User: My target is a bacterial N-acetyltransferase of the GNAT family, and my binder is a nanobody.

Target: MEAVLLDTTLHIRDHFECEQPSLTAYLKTQASQDVKKRLAACFVIVNDTNHIIGYYTLANHSLDRALVPDKYQKRIPPSYHVPVTLLGRLARDYSAKKTGLGEMLLMDALHRAYQISKNSIGSMAVVVDPIDEKAVLFYDKYGFITLPDSGKMFLPLQTIASLF

Starting nanobody: DVQLVESGGGLVQPGGSLRLSCAASGFTLSVLAMGWFRQAPGKEREFIGAIFVETGTTWYAYSEKGRFTISRDNSKNTLYLQMNSLRPEDTAVYYCAALIPDRARNGLYWYWGQGTLVTVSS

Backbone model:
């Protein structure tokens, strides 16, 4: 199962609903505008009838060098802003609860970020903005490190590369 | 300490099938996923796929269009790789691996077995 780019002429989002109302609303009302404006790419997993059951977004982002953990900061020249990949949103439909779809979406996003950084555009890490405590626990389980000043979580591409 | 022992490798003709096994023991660490890698002579290691321990869900990074299937027998603590429609380019050492958080190294790492050789040749 692989996530594909959102296609509003094919993929049905009308019935999508997840635990976070803002993530439900985003898919239904904002995602296509963000894609048109090139503010994010939206990737979806659909069922047999093309209903969206999960999605995530990727965007280019940068971090201040000072916000990166000390272990990694020392390898970055002082004048650099750190190129990263923002995994801005990740959500699954209620019907996909307890199916492992969250893990599949995460692995798809990490693999895609790795391929982009390997072949196309430099990126030192994937970062997330966890929406709540459940999201923090989810990303922490998969090795993401909390950045103390911003509340973002961070997984270096060096680590991601070793996963694949 | 996690120990992973692969078996089931050998010589198989093109178009044939083979099932690899991985016996896992020593789970004193939290294992998030178990997976298969391969490395052909002179090539980089290639990730095949993994199964998530908590959910039993599989993920395949290698797009062989369903030729390879990962499964796990929890009662025997054994991971399997079923390989069908084998081709000479599938010749490689196949590694079982366990994905484990390592707080001492501040990360998430694969721990590999010794590997089992699969040769696809007429």

Where is the site?

Model: It is mostly helical. The target's M104, M107, Y142, L163 and F164 offer nonpolar surface, accompanied by charged E103, D108, D140 and K141 and a loop at T99 and G100. The nanobody approaches mainly through CDR2 and CDR3, and is numbered sequentially along its chain. Structures and outcomes here are computed, not measured, reflecting how a prediction model judges each variant's interface.

User: What happens with T57->S and N106->G in the binder?

Model: The pair ranks better than the start and is carried forward. In CDR2, serine still rests against the target's G100 and M104 but loses threonine's hydrogen bond to the T99 backbone, while binder T55 gains one to target E103. In CDR3, glycine gives up contact with target I145. Neither change can be credited alone.

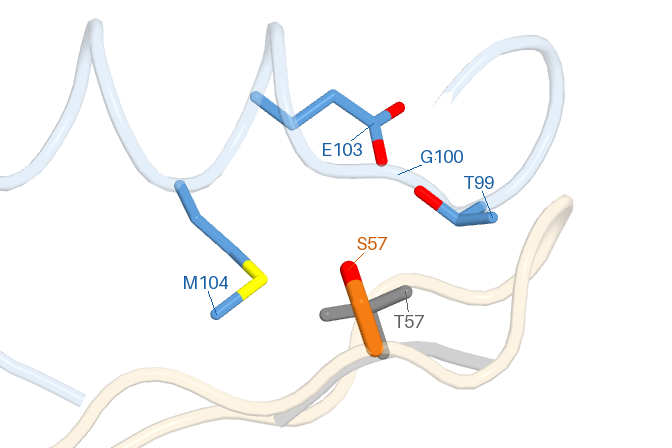
T57->S is shown with the old side chain gray, the new one orange, and target T99, G100, E103 and M104 blue. The close-ups each come from a single predicted structure, whose polar contacts are dashed; only those that persist from model to model count as bonds in the text.

User: And R103->E?

Model: It ranks about level with the best design so far, so arginine stays. This CDR3 arginine forms a salt bridge with target D140 and a hydrogen bond to its backbone. Glutamate makes no lasting contact, which suggests those links are dispensable.

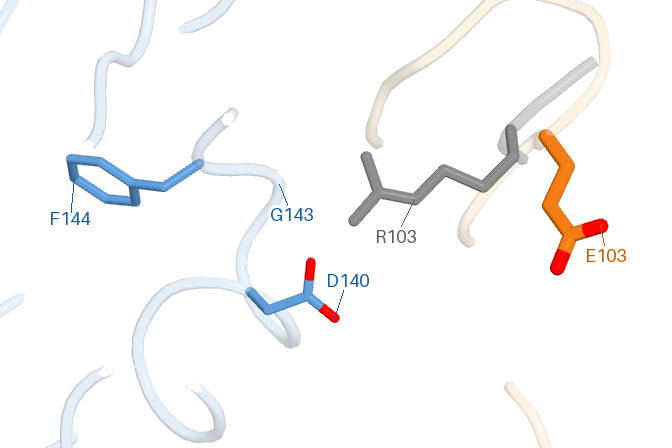
R103->E is shown beside target D140, G143 and F144.

User: What about V53->R?

Model: The ranking hardly moves, and valine remains. Although this position lies in CDR2, neither side chain engages the target consistently, which probably explains why the added charge is tolerated.

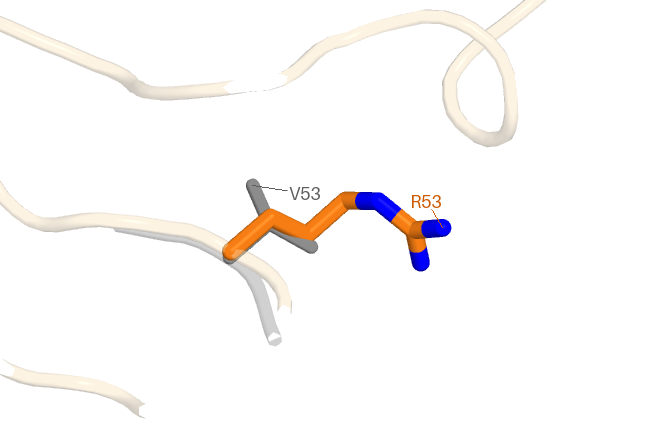
V53->R is shown, with no target residue near enough to draw.

User: How does M34->L fare?

Model: It performs about the same in silico and is not kept. One nonpolar side chain replaces another in CDR1, and neither holds a contact with the target.

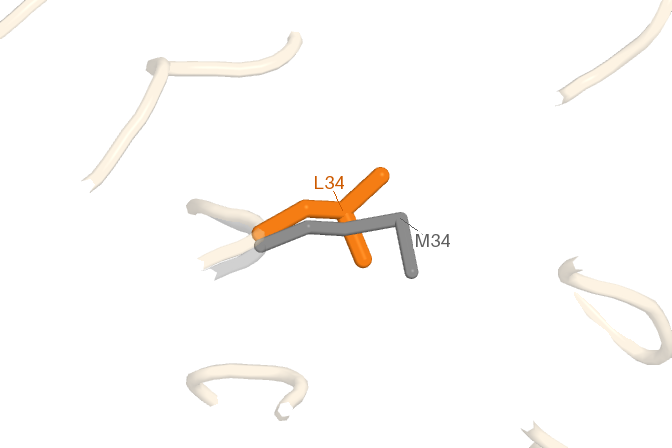
M34->L appears without any target residue in range.

User: What does W59->M do?

Model: It underperforms heavily in silico and is dropped. The CDR2 tryptophan spreads across the target's M104, M107, D108, H111 and F164, whereas methionine reaches only M107. A slim, flexible chain apparently cannot replace the broad ring, even with binder T55 now touching target T99.

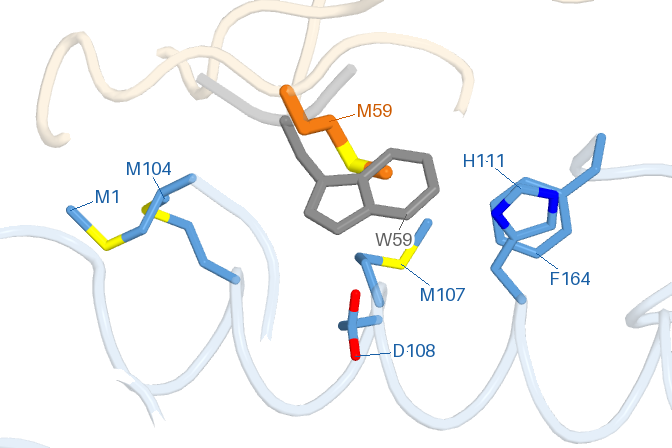
W59->M is shown among target M104, M107, D108, H111 and F164.

User: And F52->Y with T55->S?

Model: This variant ranks far worse, so neither CDR2 change stays. Tyrosine retains phenylalanine's contacts with target E103 and M107 but loses Y142. Serine preserves the hydrogen bond to target E103, yet both it and binder S57 come away from target G100. Looser packing may be responsible, though this pair cannot apportion the blame.

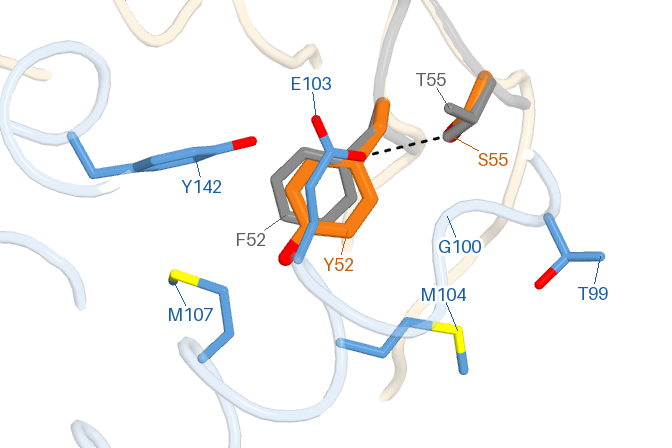
F52->Y and T55->S appear with target G100, E103, M107 and Y142.

User: What about L99->R?

Model: It ranks far worse, and leucine is retained. This CDR3 leucine only grazes target L163; arginine brushes Y142 as well, and binder L108 gains contact with target T159. These contacts do not explain the drop. Possibly a charge sits poorly beside this nonpolar surface, or leucine supports the loop's shape.

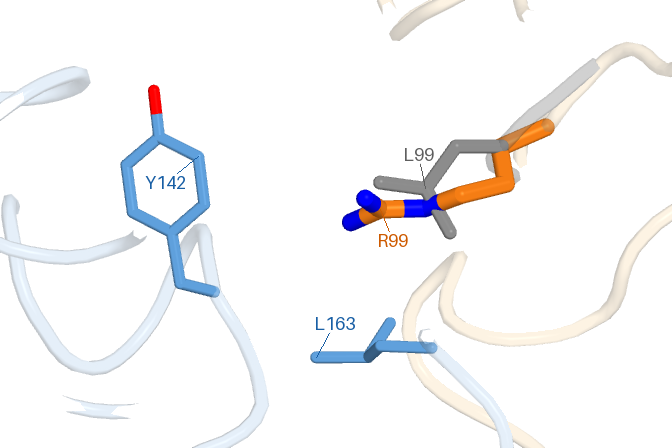
L99->R is shown near target Y142 and L163.

User: How about T55->V?

Model: Valine outperforms the best design so far in silico and is adopted. It keeps threonine's packing against target G100, but with a methyl replacing the hydroxyl, it loses the hydrogen bond to target E103. Binder E54 also no longer sits close to that glutamate, so relief of charge repulsion may contribute.

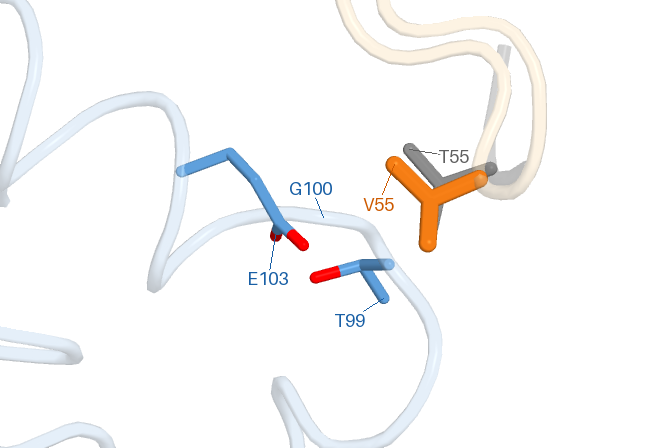
T55->V is shown alongside target T99, G100 and E103.

User: What comes of S57->T with R103->K?

Model: Together they rank worse and are set aside. Lysine maintains the salt bridge to target D140. In the best design so far, S57 packs against target G100 and M104 and hydrogen-bonds to the G100 backbone; threonine bonds to T99 instead and keeps only the M104 packing. That shift is a plausible cause, but it is not isolated.

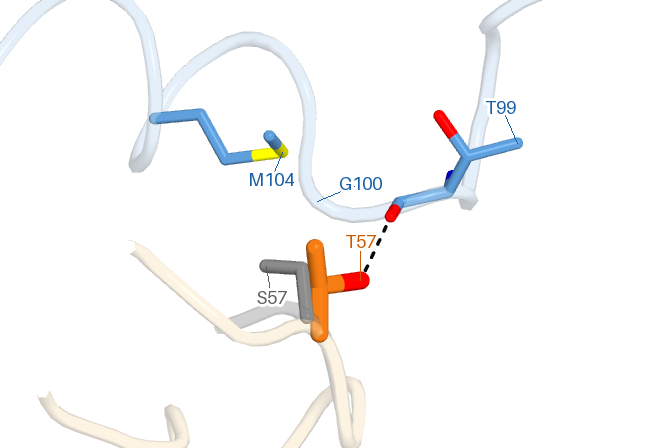
S57->T appears next to target T99, G100 and M104.

User: And P101->N?

Model: This ranks better and becomes the best design so far. The CDR3 proline merely skims target K141, while asparagine hydrogen-bonds to the backbones of D140 and K141. Proline has no hydrogen-bond donor, so asparagine probably supplies a missing anchor. Binder V55 also gains contact with target E103, and binder R103 bonds to the target's D140 backbone.

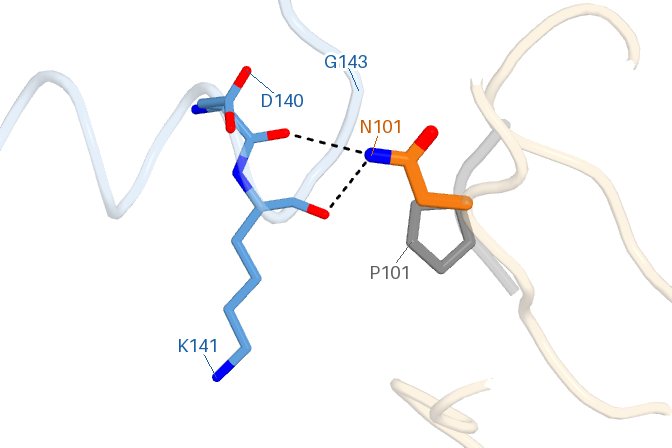
P101->N is shown with target D140, K141 and G143.

User: What about F52->Y with S57->H?

Model: The combination underperforms by a wide margin in silico and is discarded. Tyrosine holds target M107 but loses E103 and Y142, and histidine keeps M104 but loses both the bond and the packing at G100. Binder W59 parts from target M104 and D108, and binder F47 from M107, despite new contacts elsewhere. The larger side chains may unsettle the central fit.

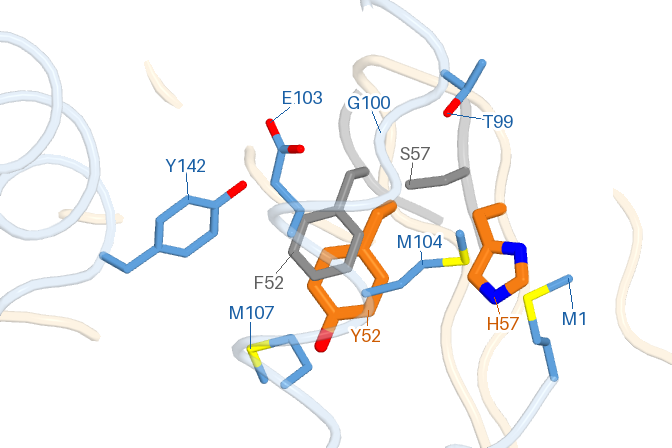
S57->H and F52->Y appear among target G100, E103, M104, M107 and Y142.

User: How do L32->R and L108->F fare?

Model: They rank far worse, so both leucines stay. In CDR1, arginine touches target K141 and Y142 just as leucine does. In CDR3, phenylalanine keeps target Y142 and L163 and adds G143. Lost contacts therefore offer no explanation. A positive charge beside K141 or crowding by the ring could each be the cause.

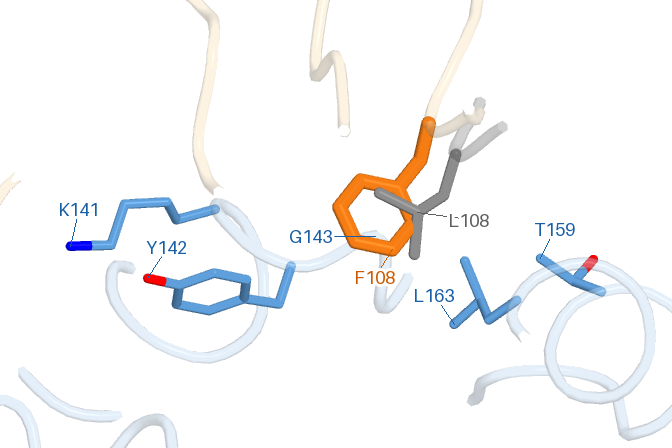
L108->F is shown near target Y142, G143, T159 and L163.

User: What does W110->S do?

Model: The ranking is essentially unchanged, and tryptophan stays. This CDR3 residue lies against target L163 and hydrogen-bonds to its backbone, while serine does neither. Binder L99 now packs against L163, and binder L108 against target G143 and T159, so neighbours may compensate.

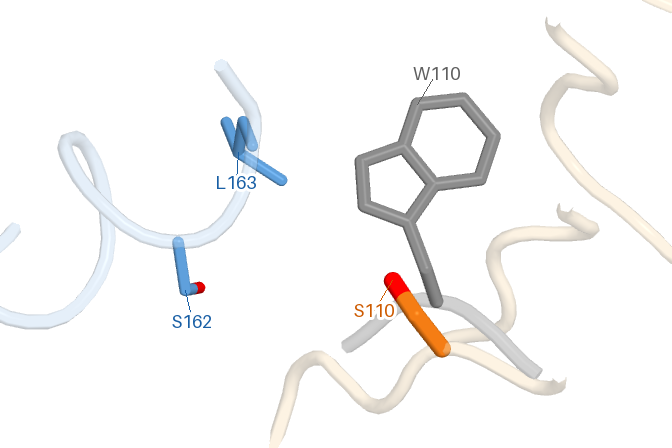
W110->S appears beside target S162 and L163.

User: And S57->G?

Model: Glycine underperforms in silico and is not adopted. Serine's hydrogen bond to target G100 and its packing there and on M104 give way to faint contact with T99 and M104. Binder V55 also loses target E103. This single change suggests that the small hydroxyl-bearing side chain does useful work.

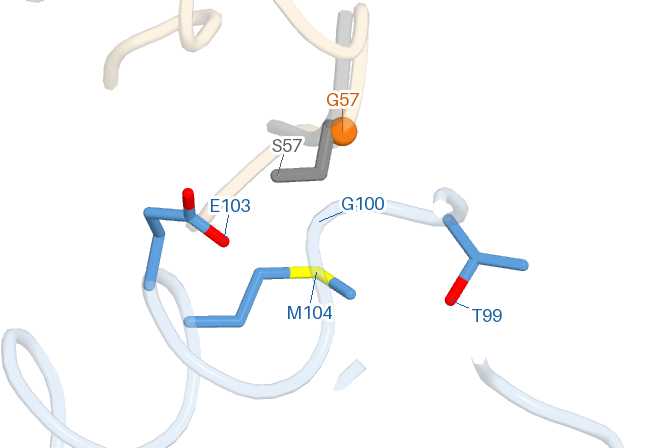
S57->G is shown with target T99, G100, E103 and M104.

User: What about N101->I with L108->K?

Model: That variant ranks far worse and is left behind. Isoleucine loses asparagine's bonds to the target's D140 and K141 backbones. Lysine still touches target L163 but trades leucine's packing on Y142 for a backbone hydrogen bond. Either the lost polar anchor or a charge on nonpolar surface could account for the result.

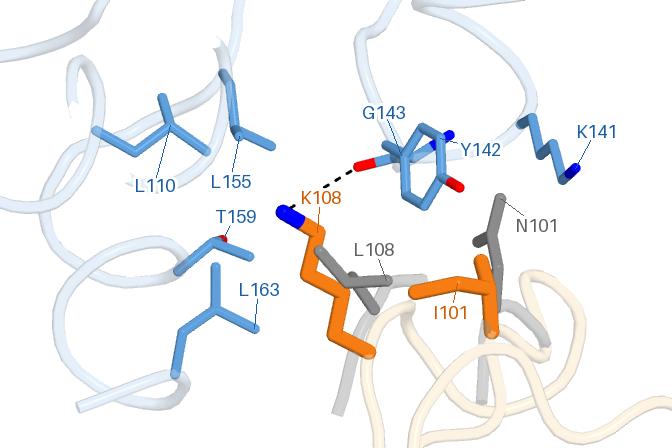
L108->K and N101->I appear with target K141, Y142, G143 and L163.

User: How does L99->P do?

Model: It underperforms sharply in silico, so leucine remains. A light touch on target L163 disappears and binder Y62 meets target E2, which hardly explains so large an effect. Proline restricts the backbone and may distort the base of CDR3.

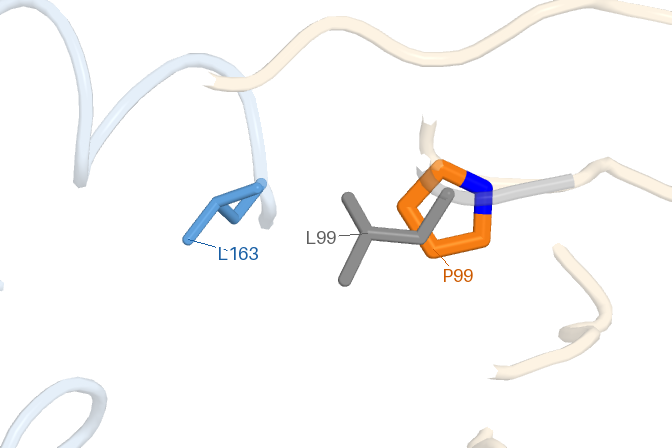
L99->P is shown near target L163.

User: And F52->Y by itself?

Model: Alone, it ranks far worse and is rejected. Tyrosine contacts target E103, M107 and Y142, as phenylalanine does. However, binder F47 loses target M107, and binder W59 loses its hydrogen bond to target D108. The extra hydroxyl seems to disturb the surrounding fit, and could be enough to explain both earlier pairs containing it.

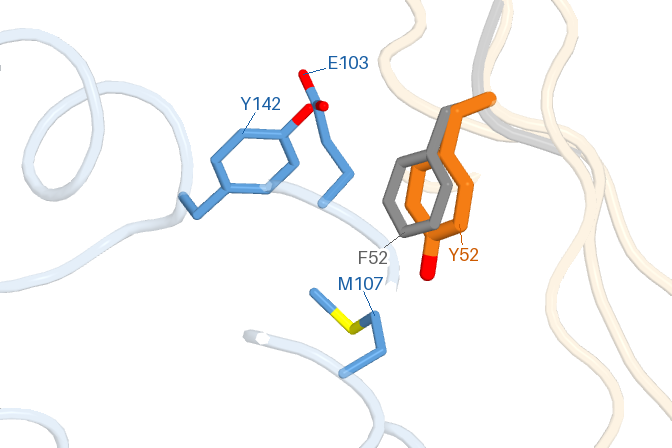
F52->Y appears among target E103, M107 and Y142.

User: What happens with L99->A and N101->V?

Model: They rank far worse, and neither is kept. Alanine no longer reaches target L163, and valine replaces asparagine's backbone bonds with glancing contacts at target K141, Y142 and G143. Binder F47 also loses target M107, and binder W59 loses M104 and D108. The disturbance appears to spread beyond CDR3, though the two effects cannot be separated.

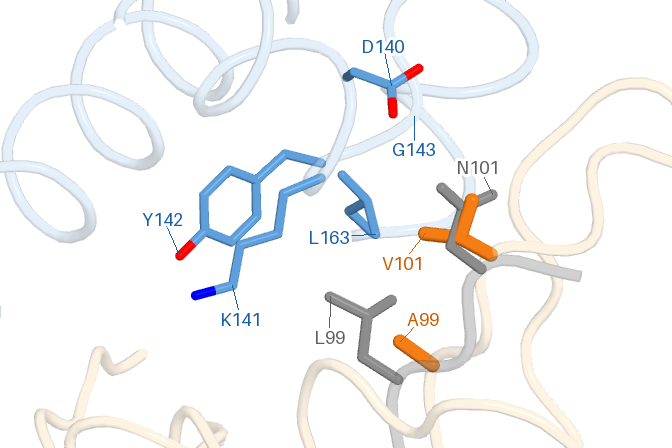
N101->V and L99->A are shown with target D140, K141, Y142, G143 and L163.

User: Which design is best overall?

Model: The one carrying T55->V, T57->S, P101->N and N106->G. It ranks far better than the start, and its interface is predicted with confidence.

Final nanobody: DVQLVESGGGLVQPGGSLRLSCAASGFTLSVLAMGWFRQAPGKEREFIGAIFVEVGSTWYAYSEKGRFTISRDNSKNTLYLQMNSLRPEDTAVYYCAALINDRARGGLYWYWGQGTLVTVSS

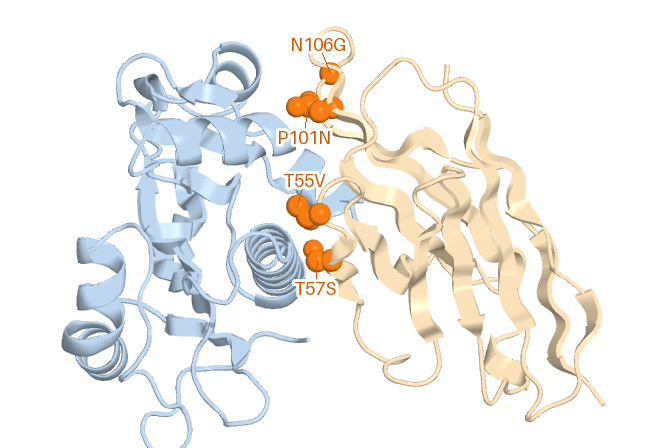
The whole final complex shows the target in pale blue, the binder in pale orange, and side chains that differ from the start as orange spheres.

User: What does this target want from a binder?

Model: The predictions favor an aromatic centre around the target's M107: broad tryptophan at binder position 59 and phenylalanine at 52, with framework F47 alongside. Against the target's G100 loop, they favor compact side chains, valine at 55 and serine at 57. They also favor asparagine at binder position 101, bonding to the target's D140 and K141 backbones.

Leucine is preferred at binder position 99 despite its scant contact. The binder's L32 and L108, both against target Y142, look worth keeping too, although that evidence comes only from paired changes. Binder positions 34, 53, 103 and 110 each tolerate the one replacement tried.

For predicted binding, the things to avoid in the nanobody are a slimmer residue at 59, tyrosine at 52, glycine at 57, arginine or proline at 99 and, less certainly, branched nonpolar residues at 101.